# Swapping Side Chains on a Minibinder for a Thermoproteaceae Aminotransferase

The target is a class I and II aminotransferase from Thermoproteaceae, possibly just one domain of it. Enzymes of this family move amino groups between molecules. The binder is a 91-residue minibinder.

Target sequence: MIIVLSTIKVREYLYGRFSELGLRPLGSVTNFITFHVFKPNEVYEGLFKRGFILRNLSGKVMCEDCLRATIPPMHIAEELINNLEALMKSHLMDT

Starting binder sequence: NSYKEDFIESARDELGMSPSDAEKIFNRLYELAKEMGKDNPARFVVNLLMAAVNEAMEEAGGGDELPEDFKGLSAEELIADLKSRIEEYRQ

Here is the predicted structure of the unmutated complex.
């Protein structure tokens, strides 16, 4: 599998979708992408239960509300976005 | 492609692991993911391997090279490593 070229394409996809969702993603050339999200602990746990493994960076000096995703194959990236949208609209925004 | 097939292919391509060993690992971790209550246990297991591989590459300096220690893990050692990472991800 050609990791470098596919990772760039998937990174660009995620960056665009995070931007559309208002999550202010950080620019990256690594195998990870970092984004901001409201109630990061709750989003982290919701994604973890749904089978997505991120890093919870909230409370770090560099970012108070950040999660970090590993850049996956495209089809898993699409699933991540769909599940993140669902969490944001259905459960985490109903306060 | 099923998530099991994704796992077997990734373990082969990243670790040089046999399909039978990869299937054994997948099945063991799938049952663990079910016991953990994951909504999609198979997806969790694939994502666990991907996270571990990419974090191992980052630990080795951020390139596409996997550390020799990680590539050399036996099936049981990989299972133990992945279980250890689950505990880290739970915080």
């Amino acid at each position: 599998m050609i990791i470098v070229l596919s990772t760039i394409k998937v990174r660009e996809y995620l960056y665009g979708r995070f931007s559309e969702l208002g999550l202010r993603p950080l620019g990256s050339v690594t195998n990870f992408i970092t984004f901001h999200v409201f109630k990061p602990n709750e989003v982290y746990e919701g994604l973890f239960k749904r089978g997505f493994i991120l890093r919870n960076l909230s409370g770090k000096v560099m970012c108070e509300d950040c999660l970090r995703a590993t850049i996956p194959p495209m089809h898993i990236a699409e699933e991540l976005i769909n599940n993140l949208e669902a969490l944001m609209k259905s459960h985490l925004m109903d306060t | 492609n099923s998530y099991k097939e994704d796992f077997i292919e990734s373990a082969r391509d990243e670790l040089g692991m046999s399909p039978s060993d990869a299937e054994k690992i997948f099945n063991r971790l799938y049952e663990l993911a079910k016991e953990m209550g994951k909504d999609n246990p198979a997806r969790f297991v694939v994502n666990l391997l991907m996270a571990a591989v990419n974090e191992a590459m980052e630990e080795a300096g951020g390139g596409d090279e996997l550390p020799e220690d990680f590539k050399g893990l036996s099936a049981e050692e990989l299972i133990a490593d992945l279980k250890s990472r689950i505990e880290e991800y739970r915080q």

The site on the target mixes greasy and charged surface. F32, F48, I53 and I76 offer hydrophobic patches, with P72 and P73 close by in sequence to H75 and I76. Around them sit positive charges at K49, R50, R55 and R68, and one acidic residue, E79. The binder meets this surface mainly with helix 1, the loop before helix 3, helix 3 itself and helix 5.

Structures and binding effects here are all computed predictions; nothing has been measured. Each design carries one swap on the incumbent, the best design so far, and replaces it only if predicted to bind better.

## D64→E

Q: Please excuse the basic question, but what does D64→E, in a binder loop, do to affinity for the target?

A: It leaves predicted affinity about where it was, and the incumbent stays. D64 only grazes the target's V4, and E64 makes no steady contact at all. Both side chains are acidic, so the likely reason is that little changes at a spot that contributes little.

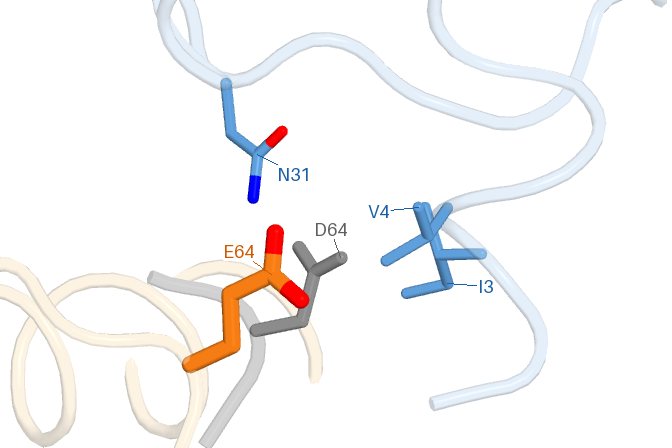
D64→E beside the target's I3, V4 and N31, with the old side chain in gray, the new one in orange and the target's residues in blue. Throughout, dashed lines are the polar contacts of just the one model drawn; the text counts only contacts that most of the models share.

## A51→P

Q: In what direction, if any, would A51→P, within helix 3, move binding to the target?

A: Downward, by a large predicted margin, so the incumbent stays. A51 lightly touches the target's I53 and T70. With P51, the model finds no dependable placement for the binder, so there are no new contacts to read. Proline fits poorly inside a helix, and a disturbed helix 3 is the probable cause.

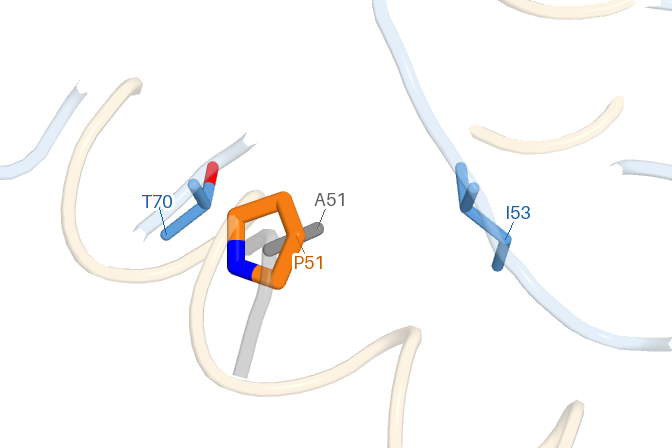
A51→P, shown with the target's I53 and T70.

## Y89→E

Q: Before I put Y89→E, in helix 5, on the order sheet, tell me: does it hurt binding to the target?

A: Yes, predicted binding suffers badly, and the incumbent stays. Y89 packs on the target's F48, I53 and R55, while its backbone hydrogen-bonds to Y44. E89 still has a hydrogen bond to Y44 but loses all that packing. Elsewhere, D39 drops its salt bridge with the target's K49. A charged side chain is probably a poor replacement for an aromatic ring against F48 and I53.

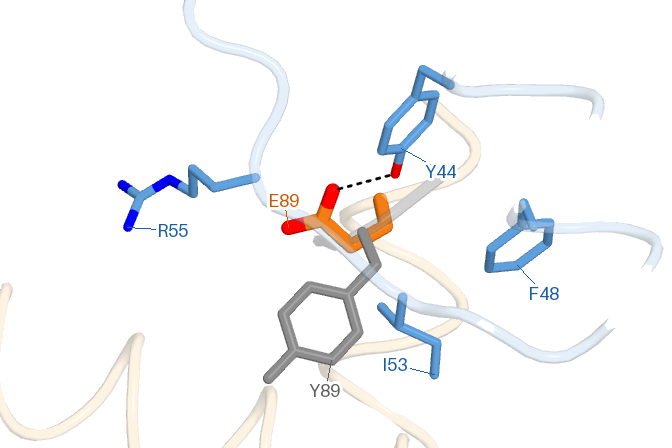
Y89→E, shown with the target's Y44, F48, I53 and R55.

## D39→Q

Q: Should D39→Q, in the loop before helix 3, go into the affinity-maturation round?

A: Optional; predicted binding seems unaffected, and the incumbent stays. D39 pairs backbone to backbone with the target's K49, adds a salt bridge to it, and packs on K49 and R50. Q39 keeps the backbone pairing and the packing on R50, but being uncharged it gives up the salt bridge. That charge pair seems to be worth little here.

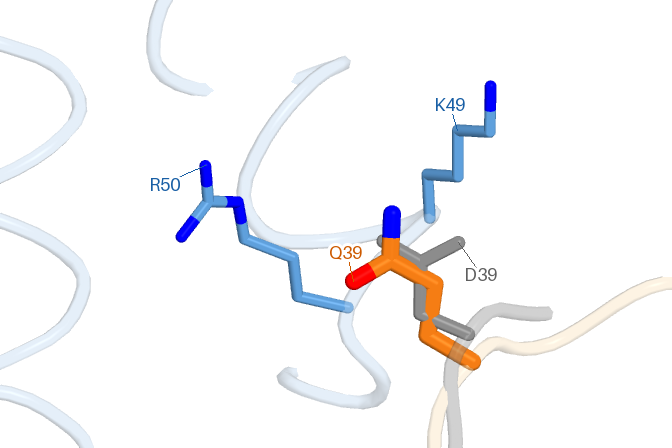
D39→Q, shown with the target's K49 and R50.

## N47→S

Q: Statement: N47→S, in helix 3, would impair recognition of the target. True?

A: Not true; recognition is predicted to improve, and this design becomes the new incumbent. N47 hydrogen-bonds to the backbone of the target's G51. S47 keeps that bond and also packs on I53. Nearby, Y3 gains packing on H75 and I76, and R43 on I76, while N54 loses its packing on T70. A plausible reading is that the smaller serine sits more comfortably against I53 while still meeting G51's polar backbone.

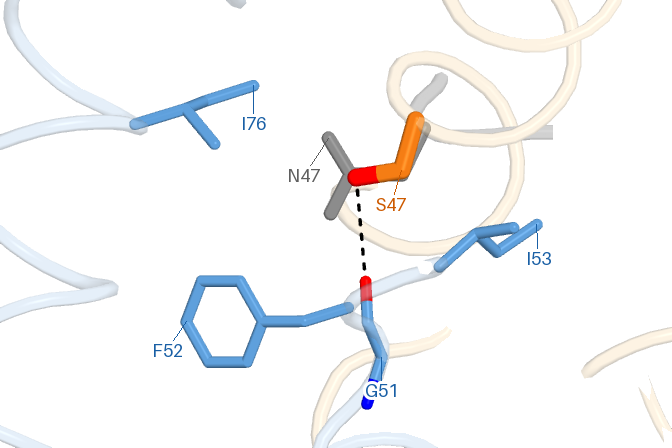
N47→S, shown with the target's G51, F52, I53 and I76.

## D39→Y

Q: Is D39→Y, on the S47 incumbent, likely to strengthen binding?

A: No, it probably weakens it, and the incumbent stays. Y39 keeps the backbone pairing with the target's K49 and the packing on K49 and R50, but loses the salt bridge. G37 and K38 also lose their hydrogen bonds to K49 and F48. The missing charge is a weak explanation, since Q39 lacks it too and holds steady. Tyrosine's bulk may be what this loop tolerates less well.

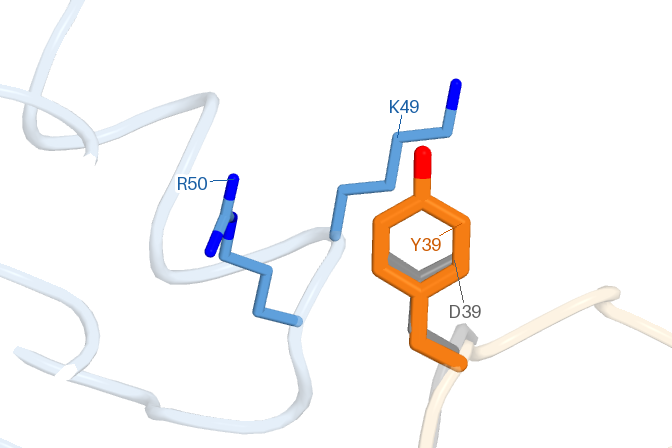
D39→Y, shown with the target's K49 and R50.

## R90→I

Q: Please excuse the basic question, but what does R90→I, near the end of helix 5, do to affinity for the target?

A: It leaves predicted affinity about level, and the incumbent stays. R90 and I90 both pack on the target's F48. A few contacts disappear elsewhere, including Y3's packing on H75 and E55's salt bridge with R68, without a visible penalty. Perhaps the contact with F48 needs only some nonpolar surface, which either side chain can offer.

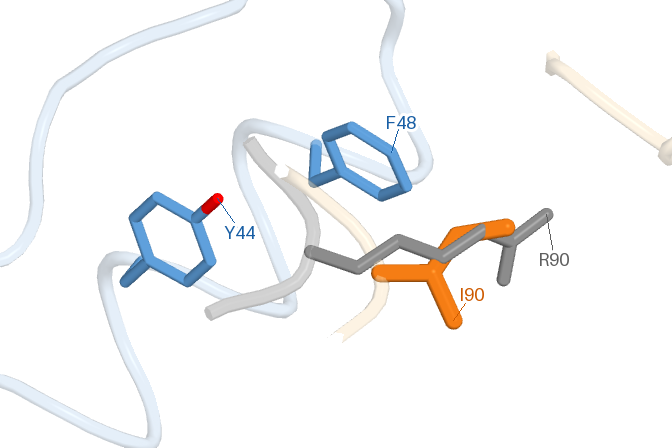
R90→I, shown with the target's Y44 and F48.

## L48→H

Q: In what direction, if any, would L48→H, in helix 3, move binding to the target?

A: Downward, and by a lot in the prediction, so the incumbent stays. L48 packs on the target's I53. With H48 the model cannot settle on a trustworthy placement, so the new contacts are unknown. Histidine is more polar than leucine and differently shaped, which probably makes it a poor partner for I53.

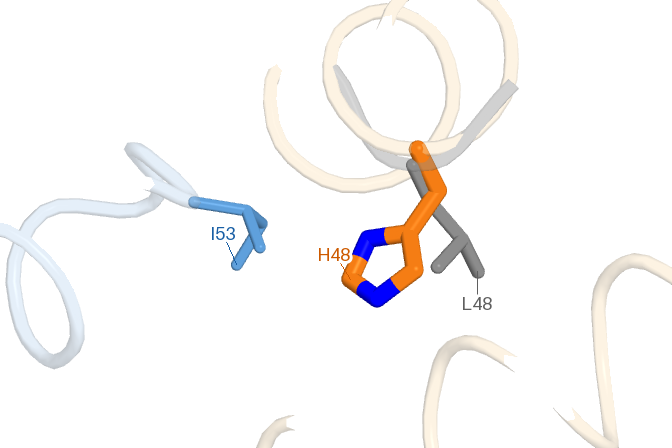
L48→H, shown with the target's I53.

## D13→W

Q: Before I put D13→W, in helix 1, on the order sheet, tell me: does it hurt binding to the target?

A: Yes, predicted binding suffers severely, and the incumbent stays. D13 scarcely reaches the target's M1, whereas W13 packs on I3. Meanwhile G37 loses its backbone hydrogen bond to K49, D39 its salt bridge with K49, and V46 its packing on P73. The contacts don't fully account for so large a drop; tryptophan's size may disturb how the binder settles.

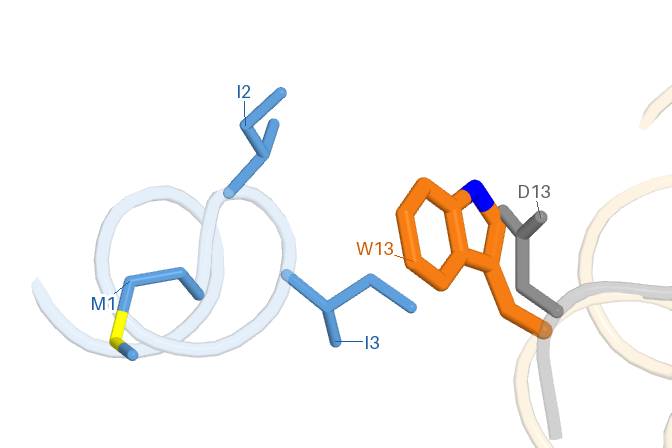
D13→W, shown with the target's M1, I2 and I3.

## N54→A

Q: Should N54→A, in helix 3, go into the affinity-maturation round?

A: Yes; it seems to boost predicted binding, and this design becomes the new incumbent, now carrying S47 and A54. N54 hydrogen-bonds to the target's N31 and T70 and packs on N31 and F32. A54 keeps only the packing on F32. F44 gains a backbone pairing with G51, while V46 loses its packing on P73. Fewer contacts but a better prediction suggests that a small nonpolar side chain suits F32 better than a polar one.

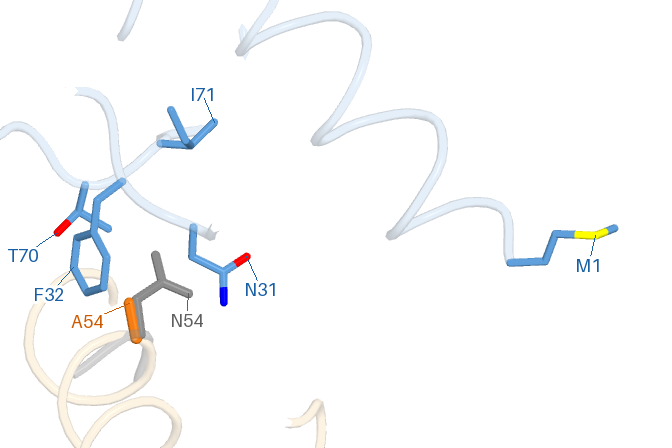
N54→A, shown with the target's M1, N31, F32, T70 and I71.

## Y3→Q

Q: Statement: Y3→Q, in helix 1, would impair recognition of the target. True?

A: True, recognition is predicted to be heavily impaired, and the incumbent stays. Y3 packs on the target's H75, I76 and E79 and hydrogen-bonds to E79. Q3 merely brushes H75 and E79, and M50 loses its packing on P72. Glutamine is polar but has no ring, so the loss of aromatic surface is a likely cause.

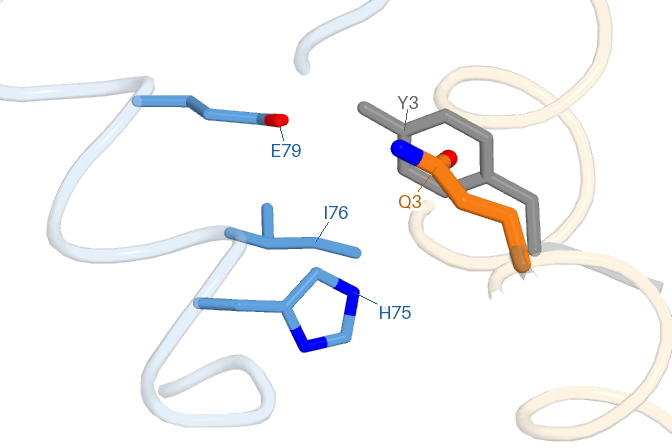
Y3→Q, shown with the target's H75, I76 and E79.

## Y3→H

Q: Is Y3→H likely to strengthen binding?

A: No, probably neutral, and the incumbent stays. H3 keeps the packing on the target's H75 and the hydrogen bond to E79, though it loses the packing on I76 and E79. N1 adds a backbone hydrogen bond to H75. Histidine has both an aromatic ring and polar atoms, which may be why it stands in for tyrosine where glutamine does not.

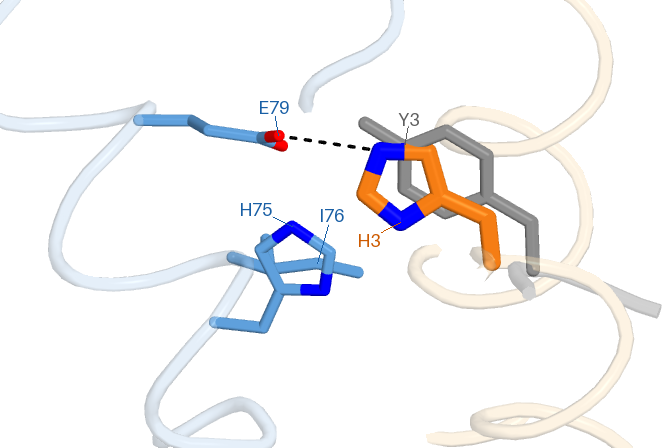
Y3→H, shown with the target's H75, I76 and E79.

## E58→D

Q: Please excuse the basic question, but what does E58→D, in helix 3, do to affinity for the target?

A: It leaves predicted affinity about the same, and the incumbent stays. E58 packs on the target's F32 and forms a salt bridge with R68. D58 keeps the packing but loses the bridge, probably because its side chain is shorter. That particular charge pair looks dispensable.

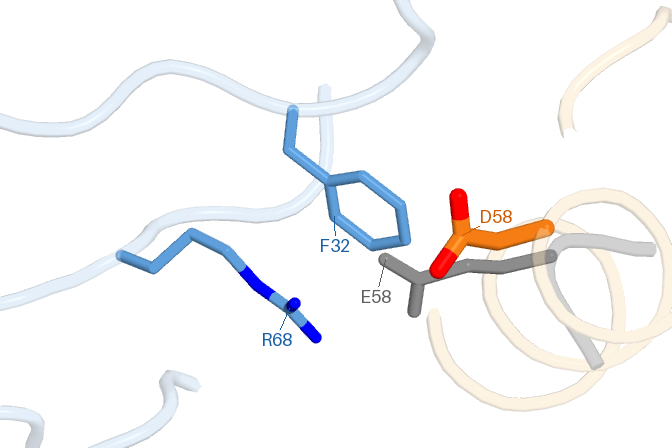
E58→D, shown with the target's F32 and R68.

## N40→E

Q: In what direction, if any, would N40→E, in the loop before helix 3, move binding to the target?

A: No clear direction; predicted binding stays put, and so does the incumbent. N40 and E40 alike make only glancing contact with the target's R50 and G51. The added negative charge forms no salt bridge with R50, which would explain why it brings no gain.

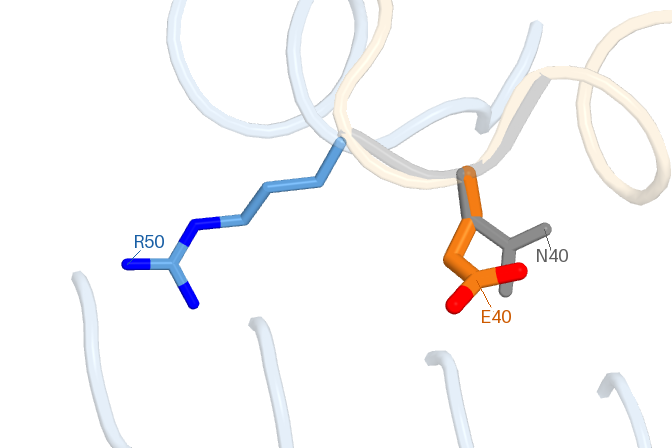
N40→E, shown with the target's R50.

## G37→N

Q: Before I put G37→N, in the same loop, on the order sheet, tell me: does it hurt binding to the target?

A: No, it's essentially neutral in the prediction, and the incumbent stays. The backbone of residue 37 hydrogen-bonds to the target's K49 before and after. Since asparagine's side chain adds no contact of its own, the swap probably matters little.

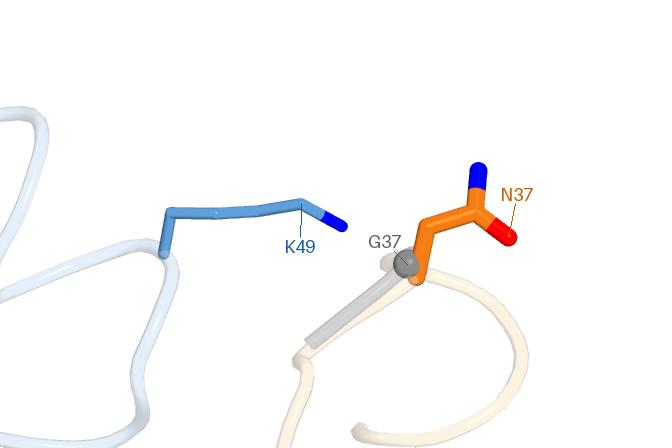
G37→N, shown with the target's K49.

## L48→M

Q: Should L48→M go into the affinity-maturation round?

A: No; it seems to undermine predicted binding by a wide margin, and the incumbent stays. M48 still packs on the target's I53, just as L48 does. Elsewhere, K38 loses its hydrogen bond to the backbone of F48, and Y89 its packing on F48. Methionine is also hydrophobic, so greasiness alone is not enough; leucine's compact, branched shape may be what fits.

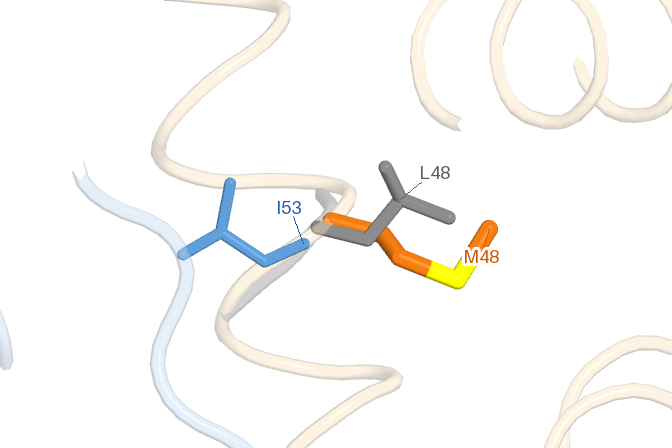
L48→M, shown with the target's I53.

## K38→L

Q: Statement: K38→L, in the loop before helix 3, would impair recognition of the target. True?

A: Not true; recognition is predicted to hold steady, and the incumbent stays. K38 packs on the target's F48 and K49, and its side chain hydrogen-bonds to F48's backbone. L38 keeps the packing and loses the bond. M36 gains packing on F48, and E14 a hydrogen bond to the backbone of M1. Leucine's nonpolar surface may suit F48 well enough to offset the lost bond.

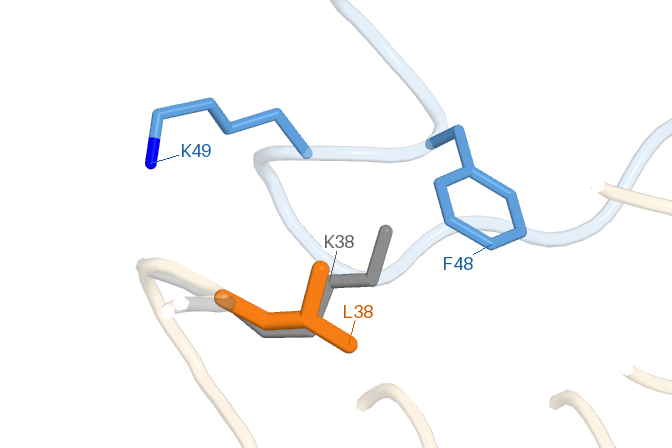
K38→L, shown with the target's F48 and K49.

## E55→N

Q: Is E55→N, in helix 3, likely to strengthen binding?

A: No, it probably weakens it, and the predicted loss is large; the incumbent stays. E55 packs on the target's F32 and forms salt bridges with R55 and R68. N55 only skims the two arginines. F44 also loses its backbone pairing with G51, and E58 its packing on F32. Asparagine carries no charge to pair with the arginines, which is a likely part of the loss.

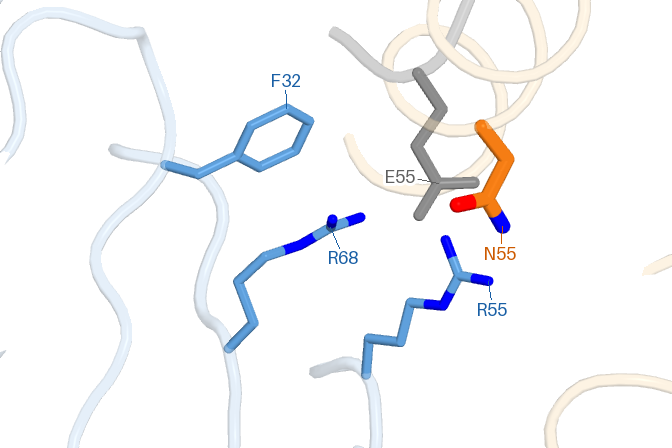
E55→N, shown with the target's F32, R55 and R68.

## The Overall Best

The last incumbent is the best design overall. It differs from the start by N47→S and N54→A, each predicted to help when added, and together they are predicted to bind far better than the starting design.

Final binder sequence: NSYKEDFIESARDELGMSPSDAEKIFNRLYELAKEMGKDNPARFVVSLLMAAVAEAMEEAGGGDELPEDFKGLSAEELIADLKSRIEEYRQ

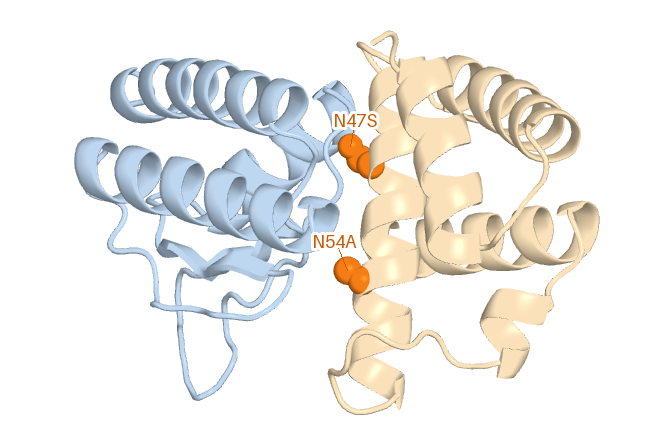
The whole final complex, with the target in pale blue, the binder in pale orange and the side chains that differ from the start as orange spheres.

## What This Target Wants from a Binder

The predictions favor a helix 3 that stays intact and fits closely. Opposite the target's I53, they favor leucine at position 48, since neither histidine nor methionine is an adequate substitute. Serine at 47 is preferred to asparagine, meeting G51's backbone and I53 together. Alanine at 54 is preferred to asparagine beside F32, even at the cost of hydrogen bonds. Proline at 51 is best avoided.

Aromatic rings matter at two places. Position 89 favors tyrosine over glutamate against F48 and I53. Position 3 accepts tyrosine or histidine near H75 and E79, but not glutamine.

Charge needs case-by-case judgment. Glutamate at 55, facing R55 and R68, is strongly favored over asparagine, yet the salt bridges made by D39 and E58 can be lost without a predicted cost. Position 39 accepts glutamine but not the bulkier tyrosine.

The remaining loop positions tested, 37, 38, 40 and 64, tolerate their swaps, as does 90 in helix 5. Tolerance at the edge has limits, though: tryptophan at 13 gains a contact and still does badly. The broad lesson, as far as these predictions go, is to value fit over the number of contacts.